# Side-chain swaps in an antibody Fv against a flavin reductase family protein

The target is a flavin reductase family protein from Alphaproteobacteria: MATKHLLEMEPVDPLMFRNVMGTFATGVAVVTSVADGVDHGMTMNALTSVSLEPCMLLICPRRGSATGRAISESGHFVVNILTSDQNDLSSQFMGNFEDRFEGVDVESSYAGPMLAGALAHIGCRVSNIHTAGDHDIVLAEALFCNGSEGSPLLFFKGGLGGFAPEGATGSDVGWSKAPRRAGATGVAKF

The starting Fv, with its heavy chain (HC) and light chain (LC) each numbered sequentially: VH: QVQLQQSGPELVRPGASVKISCKASGYSFKHHEMNWVKQRPGQGLEWIGWIFPGSDTTKYNEKFKGKATLTVDKSSSTAFMQLSSLTSEDSAVYFCATRNARNKEYWGQGTTVTVSS VL: DIVMTQAAFSNPVTLGTSASISCRSSKSLLGKNQIIYFYWYLQRPGQSPQLLIYRVSKRQSGVPDRFSGSGSGTDFALRISRVEAEDVGVYYCGQDLGTKLTFGTGTKLELK

The two are predicted to dock like this:
């Protein structure tokens, strides 16, 4: 009854929207790039897969961020998916530090610096950039990726945490060994 | 000190195959594309293709599909190019090359392939 | 496929004077990400190619400032001020829009 009346007059409150979106648990990444010989990076969780043919993802940096500008200038970036042991690294790439890379071990790549010890790395070439409100949508093709053993750093309701599976060998609840058809899983969920 | 060291000159007969190598050192081999480039005597540069060693993903110039096959051995940081069904048109110097995120490029010294009867 | 066209020879130049080398692409090299994927290379006699200029106008480290690149869309130029003996060789333009690299036909720079 009241739902029909509410559709029309008021935009969603930004604080309520952020709180509701926070119930959608995500991993945490640091996105890195190089522009004019300078390394840039920022922590974000605004990341999703887009396509498997070709392999594509998107990220949503805040408009005007230094890292977002470096990505636009260079045309590449690395997604560094963090482990649960990398909370300090997550914080370092959120702050207003003069040098976010101080004390950070990196490995070089075509797409920029790769943060040592990350759960996974995805090297990307930017294909398109769209402005959307106070963020950009950066669509990119994955050129390389790798993964490691470990537990992810998770973001939920404004807090950081780790993944704690049930039981010794993980949870059996909700998982299936049923064969997958190629078309049925054509778009990965992250 | 990035270095790309290519295998030595090859003298081969028409119709044969040849496999030349490019050993990389001084950088993260798996995470940089390796390009191959052909140069016939007194002629310009032709891009053959590239390979990303970490994923074995390749892209070829259409002209060289079926002629060239790009592979890697990650454990030795070595890229390979095999040329098949050789003709005199395949007599050339072949280069490997890579580029990093700061647009610094490194080229091998070249491998001369001579196809003669 | 993108075709890159250059004249085979520049006008012979005197040491210390300027030279200009042109390159034309068969289509625009401006990516949807607003990057122009255009490069200049020098191959000196008996040597491997060397990257001089990337992204139209940016000099590679160690490349003297007498080398400058310009252009847009489909038409590009490399200017060499105060030509030196070490600048002799063949100059190639290159592009990698769409991750397929192509080279121009090459322009030989000669001294008078």
């Amino acid at each position: 009854m009241a739902t029909k009346h509410l559709l029309e007059m008021e935009p969603v409150d930004p604080l309520m929207f952020r709180n509701v979106m926070g119930t959608f648990a995500t991993g945490v990444a640091v996105v890195t790039s190089v522009a004019d010989g300078v390394d840039h990076g920022m922590t974000m969780n605004a990341l999703t897969s887009v396509s498997l043919e070709p392999c594509m993802l998107l990220i949503c940096p805040r408009r005007g961020s230094a890292t977002g500008r470096a990505i636009s200038e260079s045309g590449h970036f690395v997604v560094n998916i963090l482990t649960s042991d990398q909370n300090d690294l997550s914080s370092q790439f959120m702050g207003n530090f003069e040098d976010r890379f101080e004390g950070v071990d990196v490995e070089s790549s075509y797409a920029g610096p790769m943060l040592a010890g990350a759960l996974a790395h995805i090297g990307c070439r930017v294909s398109n950039i769209h402005t959307a409100g106070d963020h950009d949508i950066v669509l990119a093709e994955a050129l390389f990726c790798n993964g490691s053993e470990g537990s992810p750093l998770l973001f939920f309701k404004g807090g950081l945490g780790g993944f704690a599976p049930e039981g010794a060998t993980g949870s059996d609840v909700g998982w299936s060994k049923a064969p997958r058809r190629a078309g049925a899983t054509g778009v990965a969920k992250f | 000190q990035v270095q790309l060291q290519q295998s030595g000159p090859e003298l081969v007969r028409p119709g044969a195959s040849v496999k030349i190598s490019c050993k990389a050192s001084g950088y993260s081999f798996k995470h940089h594309e390796m390009n191959w480039v052909k140069q016939r005597p007194g002629q310009g540069l032709e891009w053959i293709g590239w390979i990303f060693p970490g994923s074995d993903t390749t892209k070829y110039n259409e002209k060289f599909k079926g002629k060239a096959t790009l592979t890697v051995d990650k454990s030795s940081s070595t890229a390979f190019m095999q040329l098949s069904s050789l003709t005199s048109e395949d007599s050339a110097v072949y280069f490997c090359a890579t580029r990093n995120a700061r647009n610094k490029e490194y080229w091998g010294q070249g491998t001369t392939v001579t196809v003669s009867s | 496929d993108i075709v890159m066209t250059q004249a085979a020879f520049s006008n012979p130049v005197t040491l210390g004077t300027s030279a200009s080398i042109s390159c034309r692409s068969s289509k625009s090299l401006l990516g949807k990400n607003q990057i122009i994927y255009f490069y200049w290379y020098l191959q000196r006699p008996g040597q491997s190619p060397q990257l001089l200029i990337y992204r139209v106008s940016k000099r590679q480290s160690g490349v003297p400032d007498r080398f400058s690149g310009s252009g847009s869309g489909t038409d590009f130029a490399l200017r060499i001020s105060r030509v030196e003996a070490e600048d002799v060789g063949v100059y190639y333009c290159g592009q990698d829009l769409g991750t397929k690299l192509t080279f121009g036909t090459g322009t030989k720079l000669e001294l008078k």

All structures and binding effects described here were inferred by computation, not observed in experiments.

## Step 1

HC R99E with HC R102P made predicted binding far weaker than that of the starting design, which remained the running best. In CDR-H3, R102 had rested on target V34 and formed a salt bridge with target D39, while R99 only grazed target Y110. The variant could not be placed reliably. Proline removes that salt bridge and restricts the loop, a plausible cause, though the charge reversal at HC 99 may have contributed.

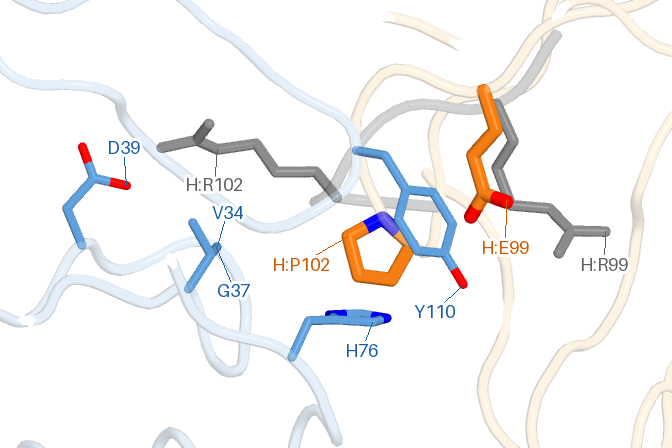
HC R102P and R99E overlaid on the earlier pose near target V34, D39 and Y110, with old side chains gray, new ones orange and target residues blue. Each close-up shows one of several predicted models, with close polar atoms joined by dashes; the description keeps to bonds found in a majority of the models.

## Step 2

HC S28V and LC R55L together scored far below the running best in the prediction and were dropped. S28, in CDR-H1, had hydrogen-bonded to target E107, and R55, in CDR-L2, to the backbone of target S74. No dependable pose emerged. Neither valine nor leucine has a side-chain hydrogen-bond donor, so either swap could have been responsible.

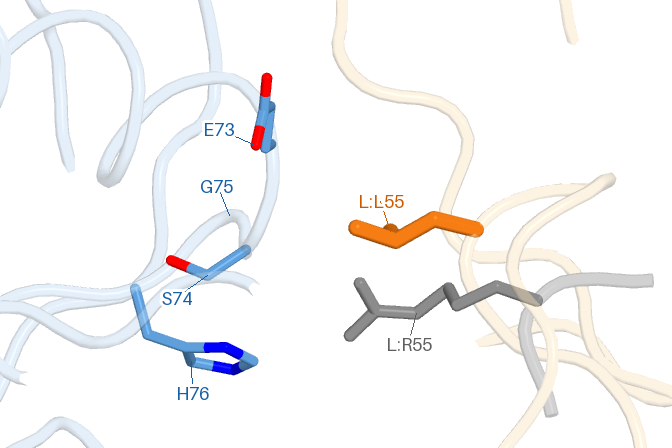
LC R55L beside target E73, S74, G75 and H76.

## Step 3

With HC H31Y alone, predicted binding was stronger, and the variant became the running best. This CDR-H1 histidine had lain against target S109, M114 and F144, with a hydrogen bond to target N146 and a backbone-to-backbone bond to target Y110. Tyrosine kept all of these and also reached target E107. The larger ring probably covered this partly hydrophobic patch better while still offering a polar group.

Elsewhere, HC S28 and R102 gained hydrogen bonds to the backbones of target S108 and G37 respectively, and HC F52 lost contact with target L143.

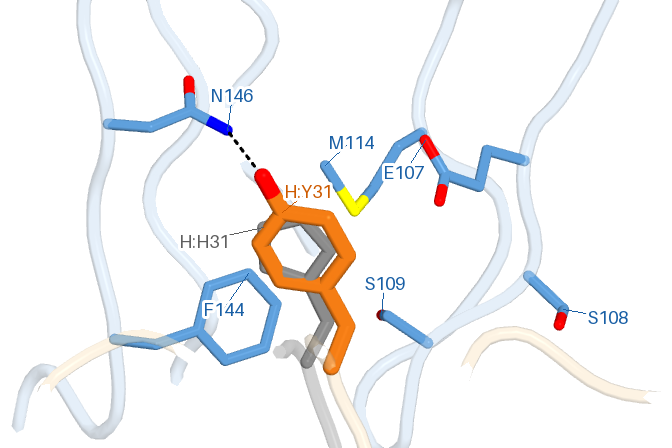
HC H31Y among target E107, S109, M114, F144 and N146.

## Step 4

HC Y31S came out behind in the prediction, so the tyrosine stayed. Serine retained target S109, M114 and the backbone bond to Y110, but lost target E107, F144 and N146. A hydroxyl on so short a side chain apparently could not replace a ring spanning the patch.

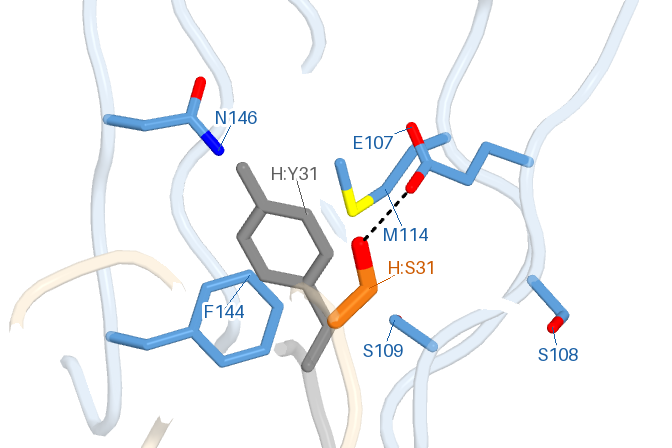
HC Y31S with target E107, S109, M114, F144 and N146.

## Step 5

The combination of HC S55N, HC R102Y and LC L97K was computed to be favorable, and all three entered the running best. Y102 kept the arginine's packing on target V34 and G37. It gave up the bond to the G37 backbone and replaced the salt bridge to target D39 with a hydrogen bond and packing. Nearby, HC A101 gained contact with target Y110.

In CDR-H2, N55 brushed target L143 where serine had made no steady contact, and in CDR-L3, K97 was as marginal to target R125 as leucine had been. A ring with a hydroxyl suits a valine next to an aspartate, but the three swaps were never separated.

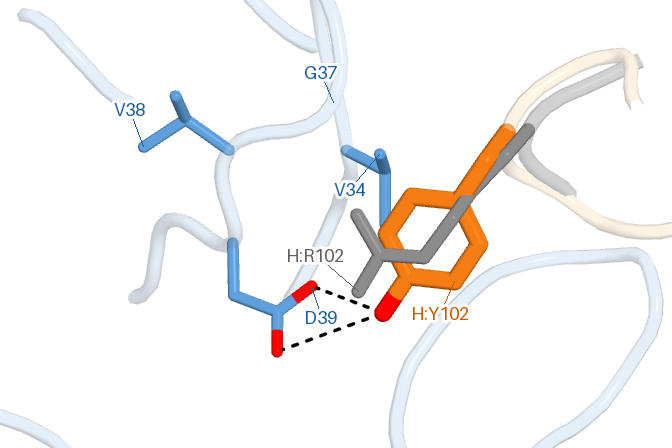
HC R102Y beside target V34, G37 and D39.

## Step 6

Adding HC E33F and HC G54S strengthened predicted binding, and both were carried forward. Neither original residue had touched the target steadily. F33, in CDR-H1, now lay against target Y110, which HC F52 and A101 stopped contacting, while S54, in CDR-H2, only skimmed target F144. Pairing two aromatic rings is the likelier explanation, although F33 was not tested alone.

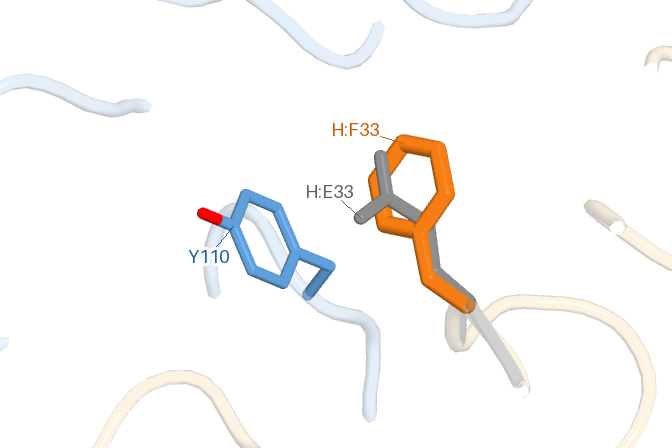
HC E33F next to target Y110.

## Step 7

LC N33S, I35L and T99L scored level with the running best in the prediction and were not kept. In CDR-L1, N33 had packed on target V126 and bonded to its backbone, and serine moved both interactions to target S127. L35 took up V126, whereas isoleucine had hovered by target S72 to G75. In CDR-L3, L99 met target L143, where threonine had grazed target R125.

HC H32, LC Q34 and LC Y37 gained bonds to the target backbone, but HC Y31 lost target F144 and N146, and HC Y102 no longer packed on target D39. Gains and losses may have cancelled.

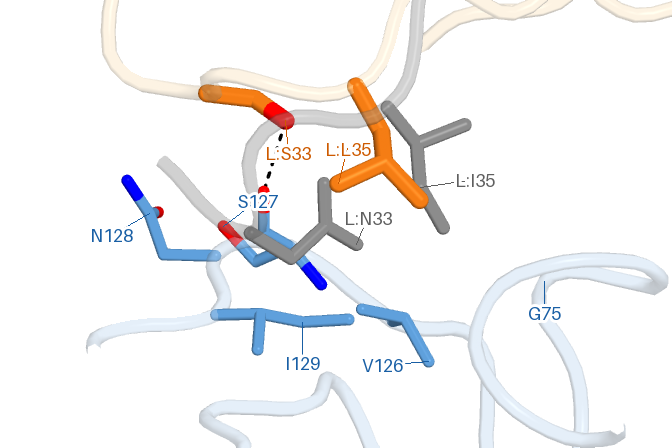
LC N33S and I35L near target V126, S127 and N128, with the old binder overlaid on the new pose.

## Step 8

HC Y31E, F52G and Y102L fell far behind in the prediction and were discarded. The model found no convincing bound arrangement. Three rings had gone at once: Y31 from its broad patch, F52 (CDR-H2) from target F144, and Y102 from target V34, G37 and D39. Glutamate at HC 31 might also have been repelled by target E107, but the blame could not be divided.

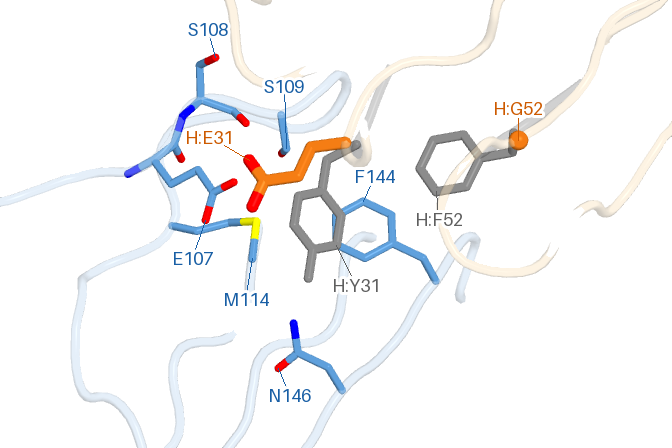
HC Y31E and F52G overlaid on the earlier pose near target E107, M114, F144 and N146.

## Step 9

LC N33S and I35L, this time without T99L, left predicted binding about unchanged, and the running best stood. S33 again bonded to the backbone of target S127, and L35 covered target V126. HC H32, A101 and N103 picked up contacts, while HC Y31 and Y102 lost the same ones as in step 7. The similar outcome suggested that the leucine at LC 99 had added little.

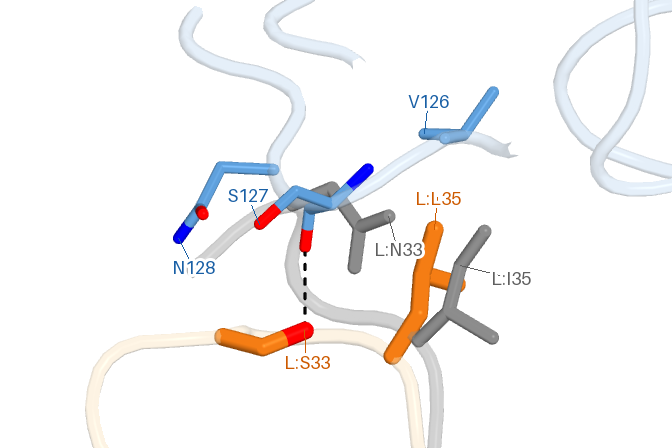
LC N33S and I35L by target V126, S127 and N128, with the old binder overlaid on the new pose.

## Step 10

HC S28E, H32T and F52L were computed to be strongly unfavorable, and none was retained. The pose was too uncertain to show new contacts. S28 had bonded to target E107 and the S108 backbone, so glutamate would put like charges side by side. Threonine would probably cover less of target S108, S109 and Y110 than H32 had in CDR-H1, and leucine removed the ring facing target F144. Any of these could have contributed.

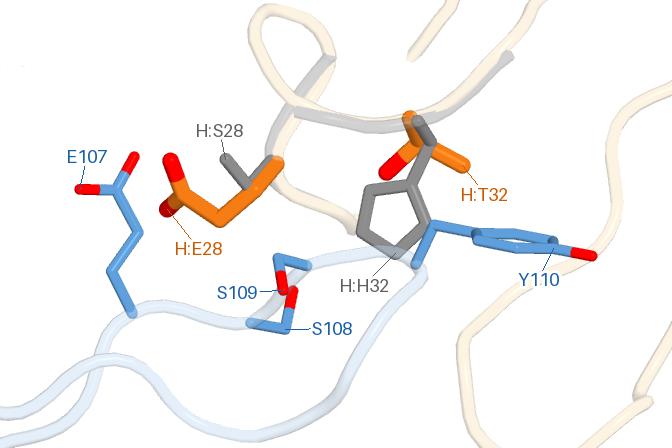
HC S28E and H32T overlaid on the earlier pose beside target E107, S108, S109 and Y110.

## Step 11

Predicted binding was weaker with HC Y31F plus HC R99W, so the running best held. F31 kept target E107, S109, M114 and the Y110 backbone bond, but lost F144 and the bond to N146. W99, like arginine, hardly reached target Y110, and HC H32 lost its packing there. The missing hydroxyl may have mattered, yet the same F144 and N146 contacts vanished without net cost in steps 7 and 9, so R99W was also a suspect.

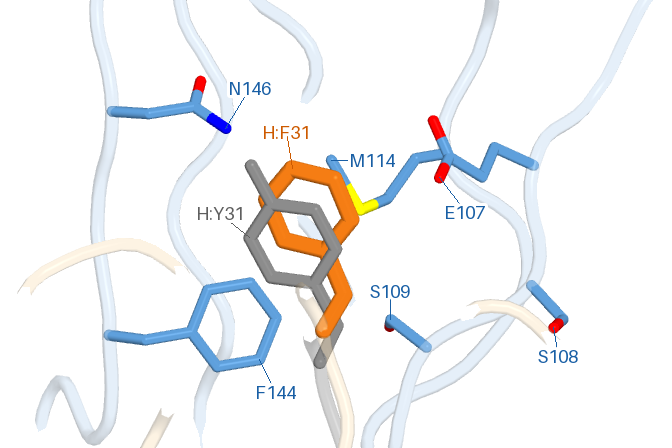
HC Y31F among target E107, S109, M114, F144 and N146.

## Step 12

HC R99F with LC K32T and T99D scored below the running best in the prediction and was set aside. F99 packed on target Y110 more than arginine had. In CDR-L1, T32 bonded through its backbone to target N128, which lysine had only brushed, and D99 lost threonine's faint touch on target R125. These contacts did not explain the decline. The swaps did remove two positive charges and add a negative one, possibly unhelpful against an acidic target.

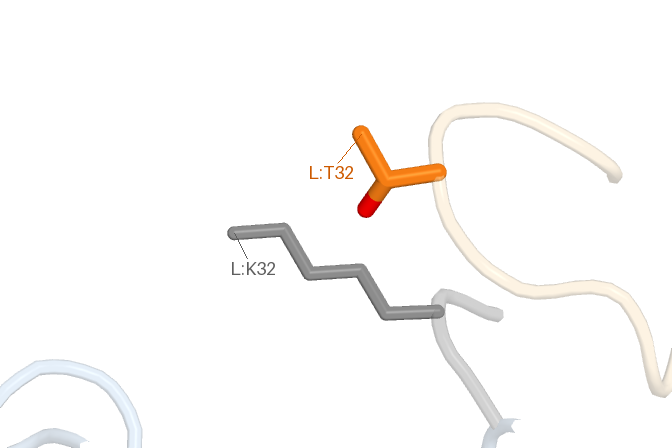
LC K32T, with the old binder overlaid on the new pose and no target residue close enough to draw.

## Step 13

HC F52L paired with LC N33S was computed to be roughly neutral and was not adopted. Leucine still packed on target F144, and S33 traded target V126 for the S127 backbone. LC K32, Q34 and Y37 gained hydrogen bonds, while HC S28 and Y102 shed some contacts. Leucine thus seemed adequate at HC 52, pointing to S28E or H32T as the larger problem in step 10.

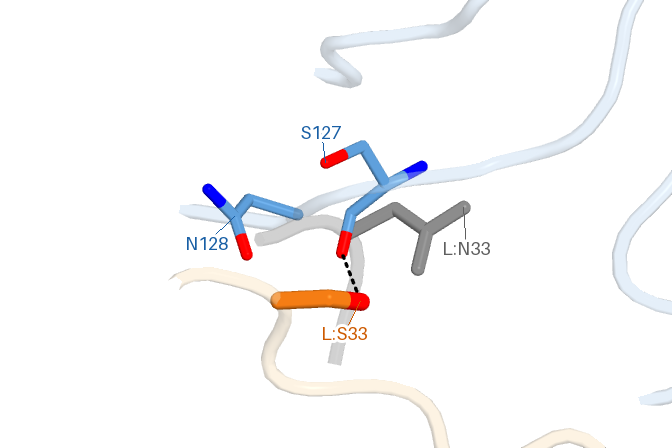
LC N33S near target S127 and N128, with the old binder overlaid on the new pose.

## Step 14

LC G31L and N33S came out about even in the prediction, leaving the running best in place. Neither glycine nor leucine at this CDR-L1 position engaged the target, and S33 exchanged target V126 for a backbone-to-backbone bond with S127. LC Y37 bonded to the backbone of target G75 and LC D96 gained a salt bridge and a backbone bond with target R125, while LC R55 lost its bond to target S74. Once more, rearranged LC contacts brought no net benefit.

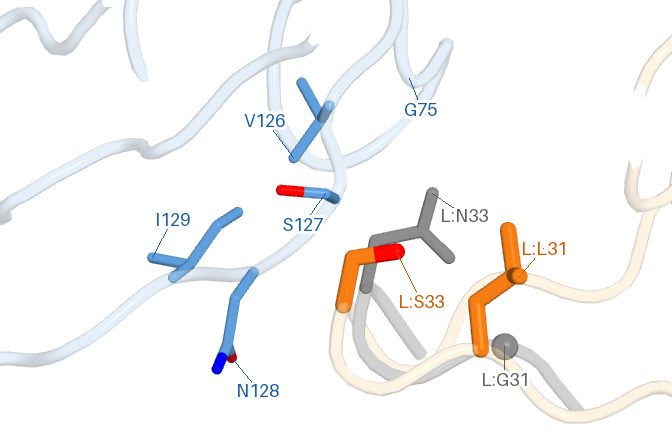
LC N33S and G31L near target G75, V126, S127 and N128.

## Step 15

HC N100D and E105D made no appreciable difference to predicted binding and were left out. Neither CDR-H3 position had a steady target contact before or after, which probably explains the tolerance. Elsewhere, the backbone of LC D96 bonded to target R125, and HC Y102 stopped packing on target D39.

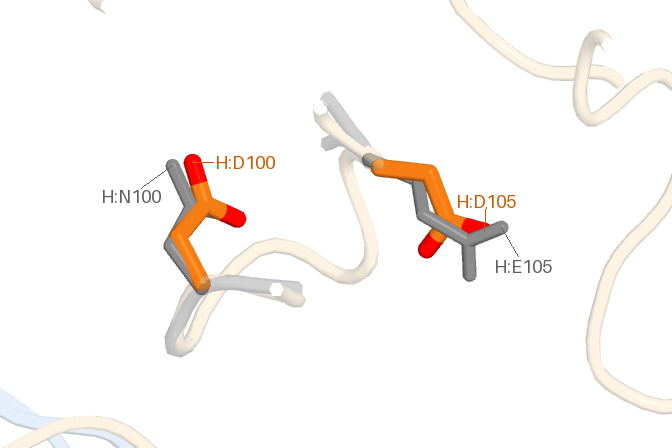
HC N100D and E105D, with no target residue close enough to draw.

## What this target wants from a binder

The best design overall came from step 6 and carried HC H31Y, E33F, G54S, S55N and R102Y, plus LC L97K. It had a confidently modelled interface and far stronger predicted binding than the start.

Its sequence: VH: QVQLQQSGPELVRPGASVKISCKASGYSFKYHFMNWVKQRPGQGLEWIGWIFPSNDTTKYNEKFKGKATLTVDKSSSTAFMQLSSLTSEDSAVYFCATRNAYNKEYWGQGTTVTVSS VL: DIVMTQAAFSNPVTLGTSASISCRSSKSLLGKNQIIYFYWYLQRPGQSPQLLIYRVSKRQSGVPDRFSGSGSGTDFALRISRVEAEDVGVYYCGQDKGTKLTFGTGTKLELK

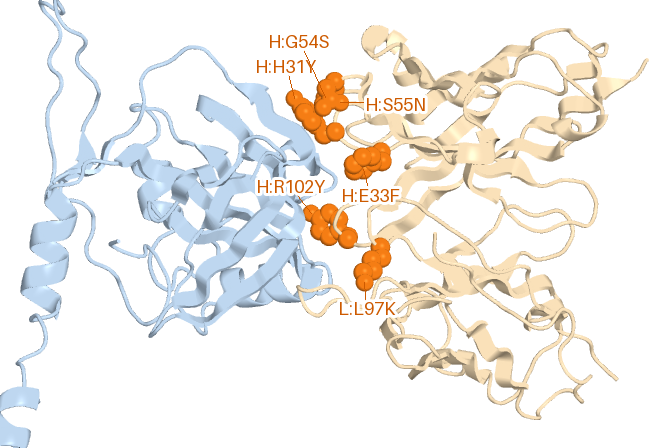
The whole final complex, with the target pale blue, the binder pale orange and side chains that differ from the start as orange spheres.

The predictions favor an interface built on HC rings. The clearest case is tyrosine at HC 31, spanning target E107, S109, M114, F144 and N146, which beat both histidine and serine in single swaps. With support only from combined swaps, they also favor phenylalanine at HC 33 against target Y110 and tyrosine at HC 102 across target V34, G37 and D39. At HC 52, either phenylalanine or leucine appears to suit target F144.

Around that core, they favor keeping the small hydrogen-bond donor HC S28 by target E107 and HC H32 along target S108 to Y110. On the LC, R55 bonds to the backbone of target E73 and S74, and K58, never varied, pairs with target D36. LC 33 accepts asparagine or serine facing the target backbone at V126 or S127, and reworking its neighbors brought no predicted gain.

The changes to avoid are shrinking HC 31, placing acidic side chains near target E107, and removing the groups that bond to target E107 and D39. Replacing HC R99 also calls for caution despite its minimal contact, since every variant that did so fell behind. Apart from Y31S, these warnings rest on swaps made in combination.